Student: The target is a TolC family protein from Rhodocytophaga, possibly one domain of it: MPPSLKSFINSCLFLCLFIVQACTSDVEETQVLEAAQAYARQNSDIAVNIQAESILEDYARVKVTPKNPGEADEALMYLKKVKGRWEGISLGTGFSPEDYEKLGIPEKIR

The starting binder is a nanobody: DVQLQESGGGLVQAGGSLRLSCAASGSISSFKTVGWWRQAPGKEREFVARIIDGFLITLADSVKGRFTISIDSAENTLALQMNRLKPEDTAVYYCFAKGSSEYWGQGTQVTVSS

Here is the predicted structure of the unmutated complex.
């Protein structure tokens, strides 16, 4: 029983859509992490690990963890996508409700 | 020639909170180190919190868990949120920035009453 050409073509298109979505998700995370790196002014030996925790529409939260525990404290960085580019907008060890509102951070990623 | 200006100091009861802010005439992100120091009467100036190279944050052990530090890049401000204040936190608080030179604000008084 040979599969119809139409059925085969639809299966290939569906697989391509999944691959594109996975690539765009990985690209978005990479862009967020690159912007987080640039926030550090790139003239330093980086003694931290950075990890994207959440990306929601035009906002992202990145965790900053010291490579050597005890030498520094964990921090959070918030980033905003402005005109297609990710930019760091705040770094800190804690944020008040007023900070979240002023920065426009969505409640789901606070 | 960079100018740093602290604000937000005042009188508060023990257990209360205050938020200090530091505005800079130059971009805060351009400094290798920015942070907060404090000086109580009759004592030497002591470290409170700092951010090095835009990533590495350290708070003094005496304030860890009670104070947090943050930067708002759009407003170009450095903030120190002080919670669960104790009388021993009474001091003049100074904003500090270091690049090729060191810069200090004029200080803002924080007084914590028992």

Where do they meet?

Tutor: Numbering each chain sequentially, binder framework residues Ile69, Ile71 and Ser73 pair backbone to backbone with target Thr93, Leu91 and Ile89. In the binder's CDR2 loop, Phe55 occupies a hydrophobic pocket that includes target Ala40, Ile46, Val48, Val64 and Met77. All structures and outcomes here are computed, with no measurement behind them.

Student: Taking that design as the template, is Ser29→Tyr + Thr58→Arg + Leu59→His favourable?

Tutor: No, it is predicted to be strongly unfavourable. In the template, CDR1's Ser29 makes a backbone hydrogen bond to target Arg41. In CDR2, Thr58 grazes the target loop at 71–73, and Leu59 rests against target Asp73 and Thr93. The mutant cannot be placed reliably, so the responsible swap is unclear.

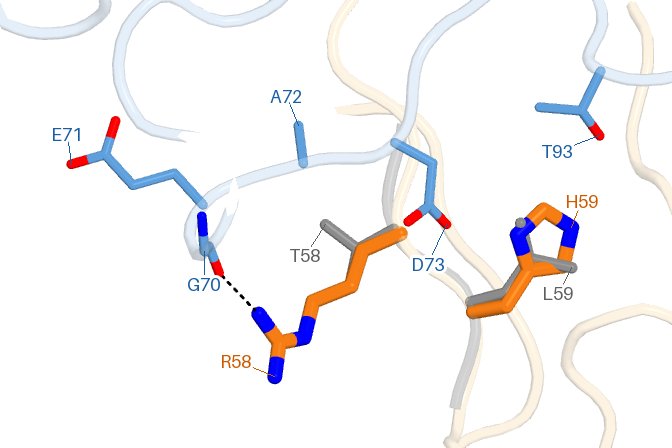
Leu59→His + Thr58→Arg near target Glu71, Asp73 and Thr93, with old side chains gray, new ones orange and target residues blue. Throughout, dashed lines are the polar contacts of just the one model drawn; the description keeps to bonds found in a majority of the models.

Student: Does it bind better with Phe55→Tyr + Ile57→Tyr?

Tutor: No, far worse in the prediction, with no dependable binding arrangement. Binder Phe55 fills the pocket while Ile57 lies against target Ala75 and Leu91 through Thr93. Burying a hydroxyl at 55 may be costly, and a ring at 57 may crowd the paired backbones.

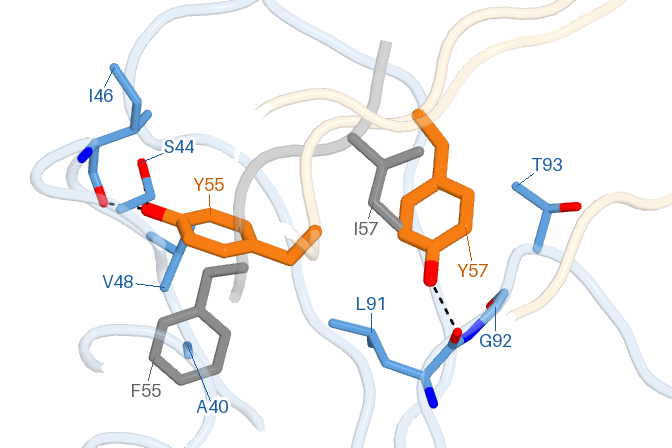
Phe55→Tyr + Ile57→Tyr near target Ala40, Ile46 and Leu91.

Student: Does binding rise after Ser29→Asn + Phe31→Leu + Asp53→Gly?

Tutor: Yes, predicted binding rises, and this becomes the template. Binder residue 29 trades its bond to target Arg41 for packing against Tyr39. Binder residue 31, which brushed Arg41, now has no lasting contact. In CDR2, Gly53 gives up the aspartate's contact with target Ser44 and skims Ala40 and Ile46. Removing a charge beside the pocket may help, but no swap is isolated.

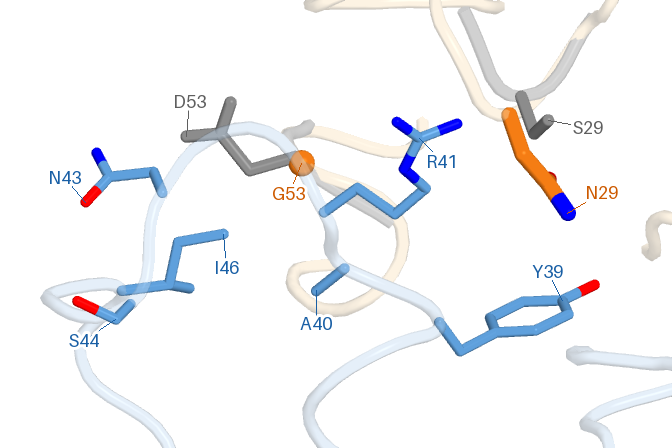
Asp53→Gly + Ser29→Asn near target Tyr39, Arg41 and Ser44.

Student: Is binding lower or higher after Asn29→Ser + Gly53→Pro + Ile57→Thr?

Tutor: Much lower, as modelled, and the placement is uncertain. The binder loses the asparagine that met target Tyr39. Proline may constrain CDR2, while threonine puts a hydroxyl where isoleucine touched nonpolar target Ala75 and Leu91.

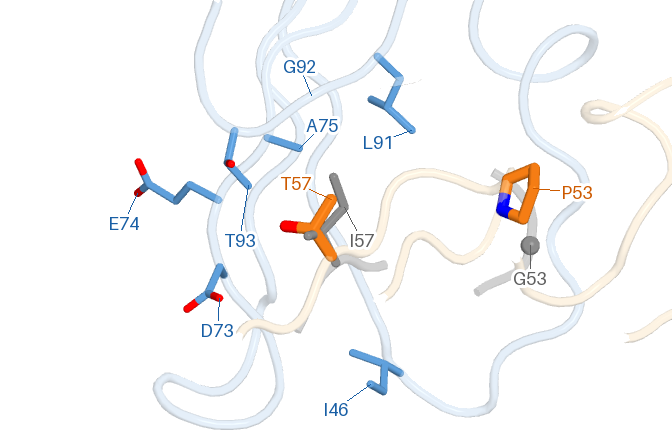
Ile57→Thr + Gly53→Pro near target Ile46, Ala75 and Leu91.

Student: How does Ile57→Phe + Leu59→Phe alter the interaction?

Tutor: The predicted interaction is greatly diminished. Binder Phe57 keeps isoleucine's contacts, but Phe59 loses the backbone bond and packing with target Asp73, meeting Thr93 instead. Binder Phe55 also loses target Ala36, Gln37 and Ile50, suggesting that the added rings displace the loop.

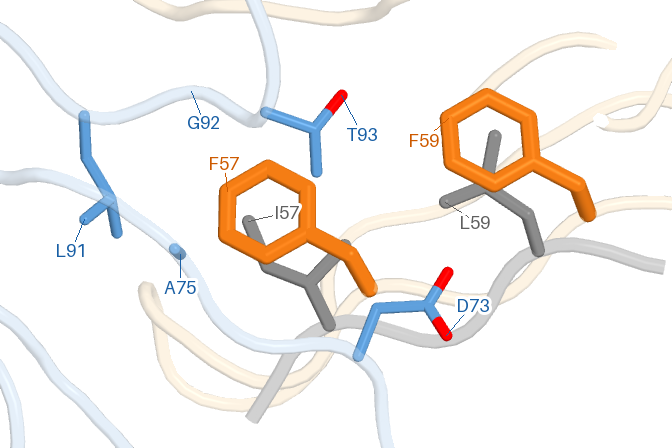
Ile57→Phe + Leu59→Phe near target Asp73, Ala75 and Thr93.

Student: Is Ser30→Asn + Gly54→Arg a favourable change?

Tutor: No, it is computed to be very unfavourable, yielding no trustworthy complex. Binder Ser30 only brushes target Gln42, and Gly54 lies close to target Tyr39, Ala40, Met77 and Leu91. A long, charged arginine may suit those largely nonpolar surroundings poorly.

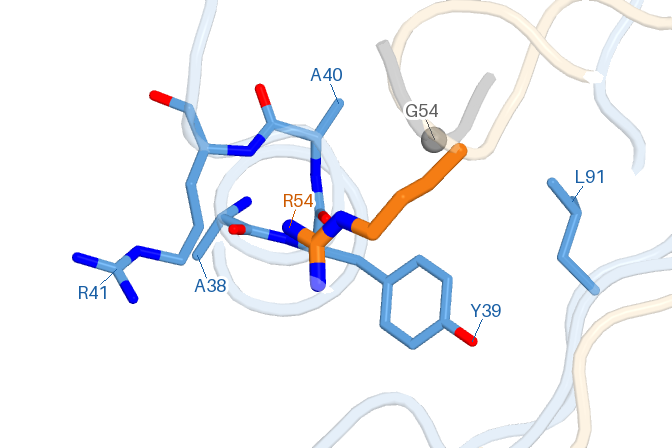
Gly54→Arg, overlaid on the template's pose, near target Tyr39, Ala40 and Leu91.

Student: Is binding better with Gly53→Trp + Leu56→Met?

Tutor: No, it is predicted to be far worse. Binder Trp53 reaches target Asn43, and residue 56 shifts from target Ala72 to Ile46. Meanwhile binder Asn29 loses target Tyr39, and Phe55 loses target Ala36 and Gln37. The new contacts seem to come at the expense of the existing fit.

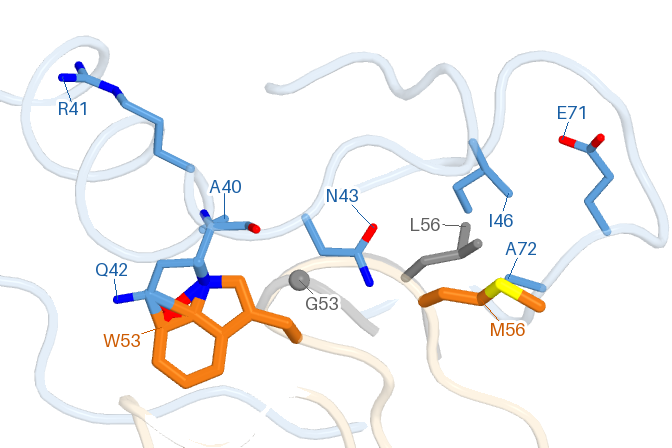
Leu56→Met + Gly53→Trp near target Asn43, Ile46 and Ala72.

Student: Does binding rise with Phe55→Val + Ile57→Val?

Tutor: Yes, modelled binding rises, making this the template. Binder Val55 retains only target Ala40 and Ile46, while Val57 keeps its backbone bond with target Asp73 and packing against Thr93. Binder Leu56 gains target Val48, Thr58 bonds to the backbone of target Glu71, and Asn29 leaves target Tyr39. Smaller side chains may let the whole loop settle better, though neither swap can be credited alone.

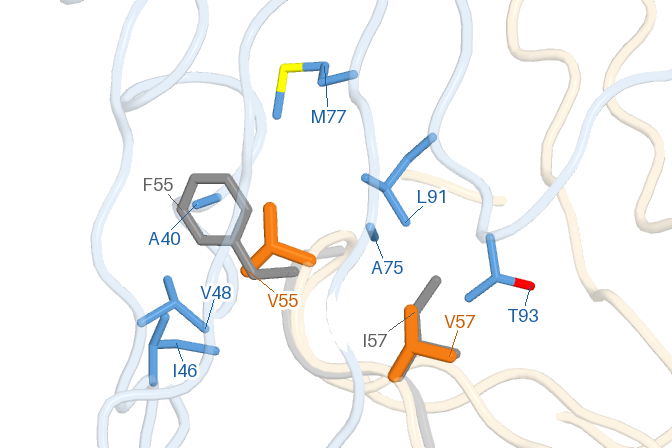
Phe55→Val + Ile57→Val near target Ala40, Ile46 and Thr93.

Student: Is binding lower or higher with Asn29→Tyr + Lys32→Tyr + Thr58→Ile?

Tutor: Lower, by prediction. Binder Asn29 had a backbone bond to target Gln42, which Lys32 grazed, and neither tyrosine finds a stable partner. Binder Ile58 touches target Ala72 but lacks the hydroxyl to bond with Glu71. The lost hydrogen bonds may contribute.

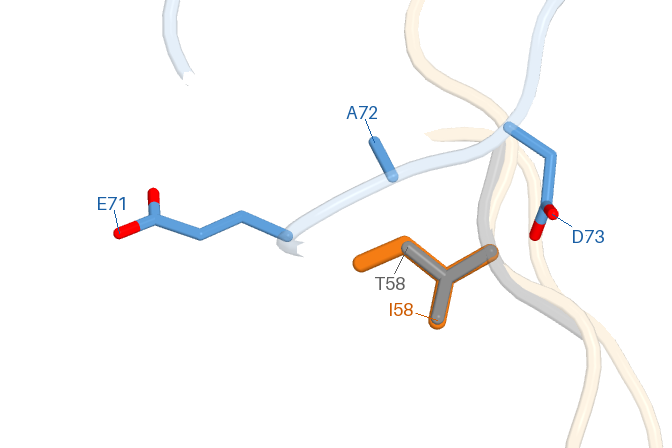
Thr58→Ile near target Glu71, Ala72 and Asp73.

Student: What does Gly53→Tyr + Val55→Ile + Thr58→Asn do to the interaction?

Tutor: It leaves the predicted strength essentially unaltered, so the template stays. Binder Tyr53 leans on target Gln42, Ile55 exchanges target Ile46 for Val48, Val64 and Met77, and Asn58 preserves the bond to target Glu71. Reaching further into the pocket brings no net gain here.

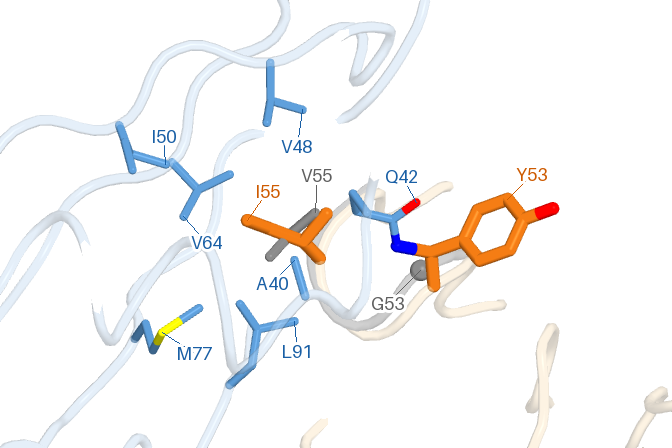
Val55→Ile + Gly53→Tyr near target Gln42, Val48, Val64 and Met77.

Student: Would Gly53→Trp + Val57→His + Thr58→Met be favourable?

Tutor: No, the prediction is highly unfavourable, with no convincing placement. Methionine cannot replace binder Thr58's hydroxyl bond to target Glu71, histidine adds bulk and polarity where Val57 met target Thr93, and tryptophan may crowd the pocket's rim.

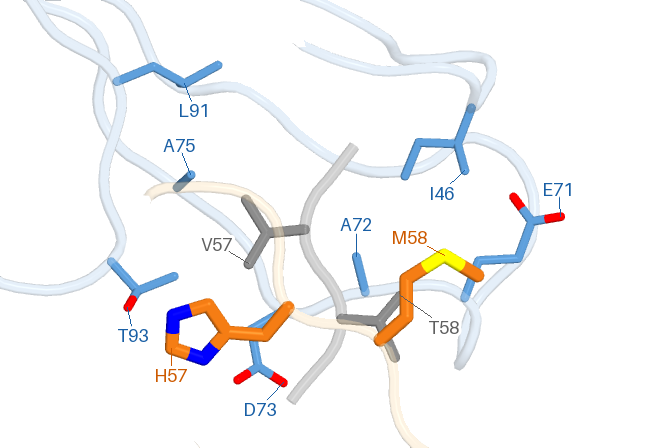
Val57→His + Thr58→Met near target Glu71, Asp73 and Thr93.

Student: Does the nanobody bind better with Asn29→Trp + Val57→Gln?

Tutor: No, computed binding is far worse. Binder Trp29 leaves target Gln42 for Tyr39 and the strand at 88–91, while Gln57 adds a bond to target Thr93's backbone. However, binder Val55 shifts off target Ile46, Thr58 loses its bond, and Leu59 stops packing against target Asp73. A disturbed CDR2 may outweigh the added contacts.

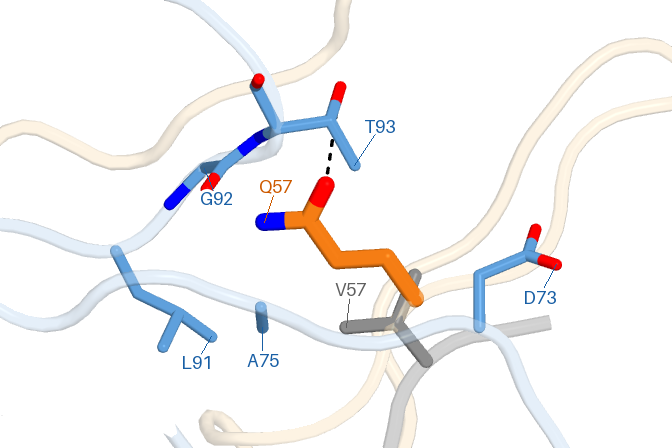
Val57→Gln near target Asp73, Ala75 and Thr93.

Student: Does Lys32→Gln + Val55→Leu + Leu56→Ile raise binding?

Tutor: No, predicted binding stays about flat. Binder Gln32 meets target Asn43, Leu55 extends to target Val48, Ile50 and Val64, and Ile56 trades target Ala72 for Ile46. Binder Thr58's bond disappears. The pocket appears to accept several aliphatic shapes.

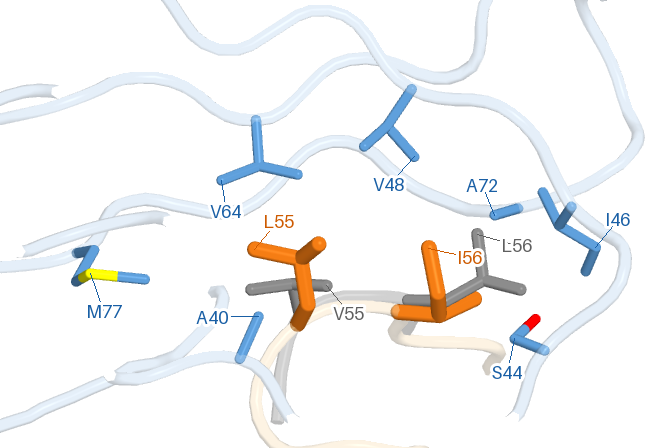
Val55→Leu + Leu56→Ile near target Ile46, Val48 and Val64.

Student: Is binding lower or higher after Ser30→Arg + Ile52→Val + Leu59→Ile?

Tutor: Neither, it is modelled as essentially the same. Binder residues 30 and 52 remain peripheral. Ile59 keeps the backbone bond to target Asp73 while its packing moves to Thr93. Binder Thr58's bond is lost again, so it seems dispensable.

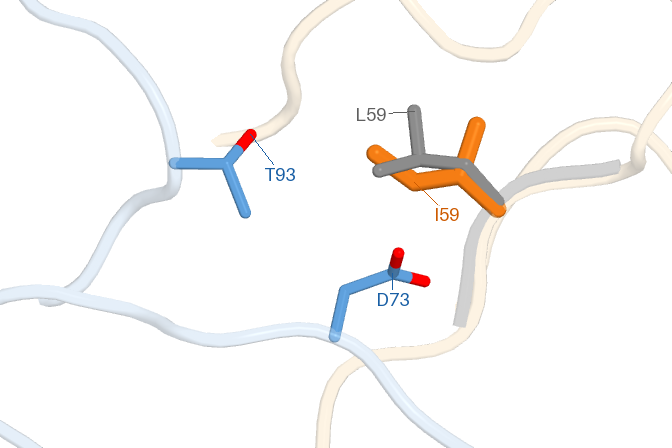
Leu59→Ile near target Asp73 and Thr93.

Student: How does Gly54→Leu + Leu59→His change the interaction?

Tutor: Its expected strength hardly changes. Binder Leu54 settles against target Tyr39, and His59 adds a hydrogen bond to target Asp73 while keeping the backbone one, although Thr58 loses its bond. So 54 can accept a side chain, and histidine at 59 is tolerated in this setting.

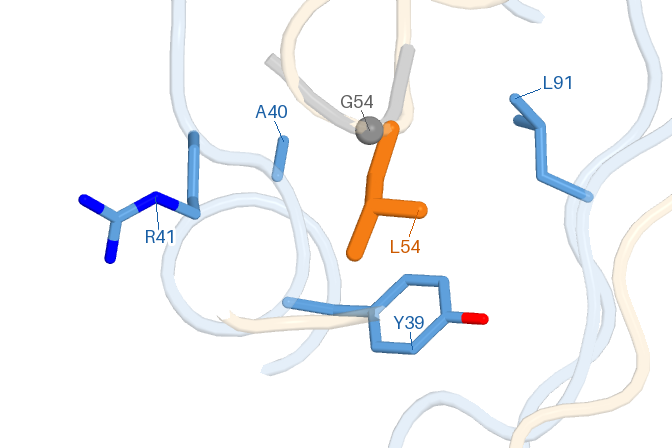
Gly54→Leu near target Tyr39, Ala40 and Leu91.

Student: Is Asn29→Asp + Ile52→Leu favourable?

Tutor: It is predicted to be neutral. Binder residue 29 moves its backbone bond from target Gln42 to Arg41, residue 52 still only skims target Ile46, and Thr58 releases target Glu71. CDR1 seems able to switch between neighbouring partners.

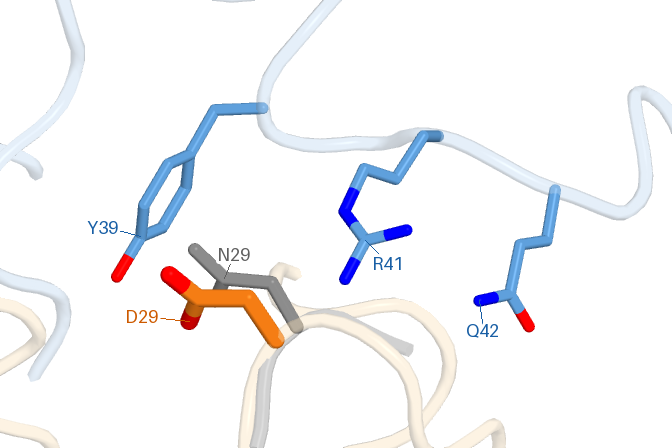
Asn29→Asp near target Tyr39, Arg41 and Gln42.

Student: Which design is best overall?

Tutor: The template carrying Ser29→Asn + Phe31→Leu + Asp53→Gly + Phe55→Val + Ile57→Val. It has a confidently modelled interface and is predicted to bind far better than the start. Its sequence is: DVQLQESGGGLVQAGGSLRLSCAASGSINSLKTVGWWRQAPGKEREFVARIIGGVLVTLADSVKGRFTISIDSAENTLALQMNRLKPEDTAVYYCFAKGSSEYWGQGTQVTVSS

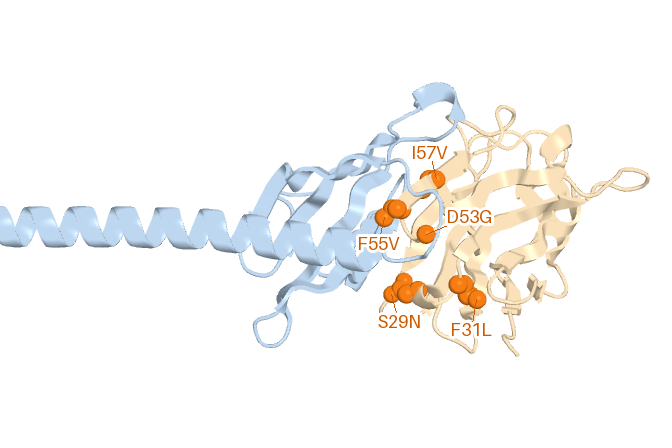
The whole final complex, with the target pale blue, the binder pale orange and side chains that differ from the start as orange spheres.

Student: What does this target want from a binder?

Tutor: The predictions favour backbone pairing of binder 69, 71 and 73 along target 89–93, flanked by salt bridges from binder Arg19 to target Asp99 and binder Lys64 to target Asp73. Those positions go unvaried, so their importance is inferred from the structure.

In CDR2, they favour aliphatic side chains at 55 and 56, facing target Ala40, Ile46 and Val48, and a compact nonpolar residue, valine or isoleucine, at 57. Threonine or asparagine suits 58, while leucine, isoleucine or histidine at 59 can preserve the backbone bond to target Asp73. Glycine suits 53, with tyrosine tolerated, and asparagine or aspartate suits CDR1 position 29.

They argue against aromatic or polar residues at 57, tryptophan or proline at 53, arginine at 54 and large aromatics at 29, though each appears only alongside other swaps. Overall, they favour a well-seated CDR2 over extra contacts from added bulk.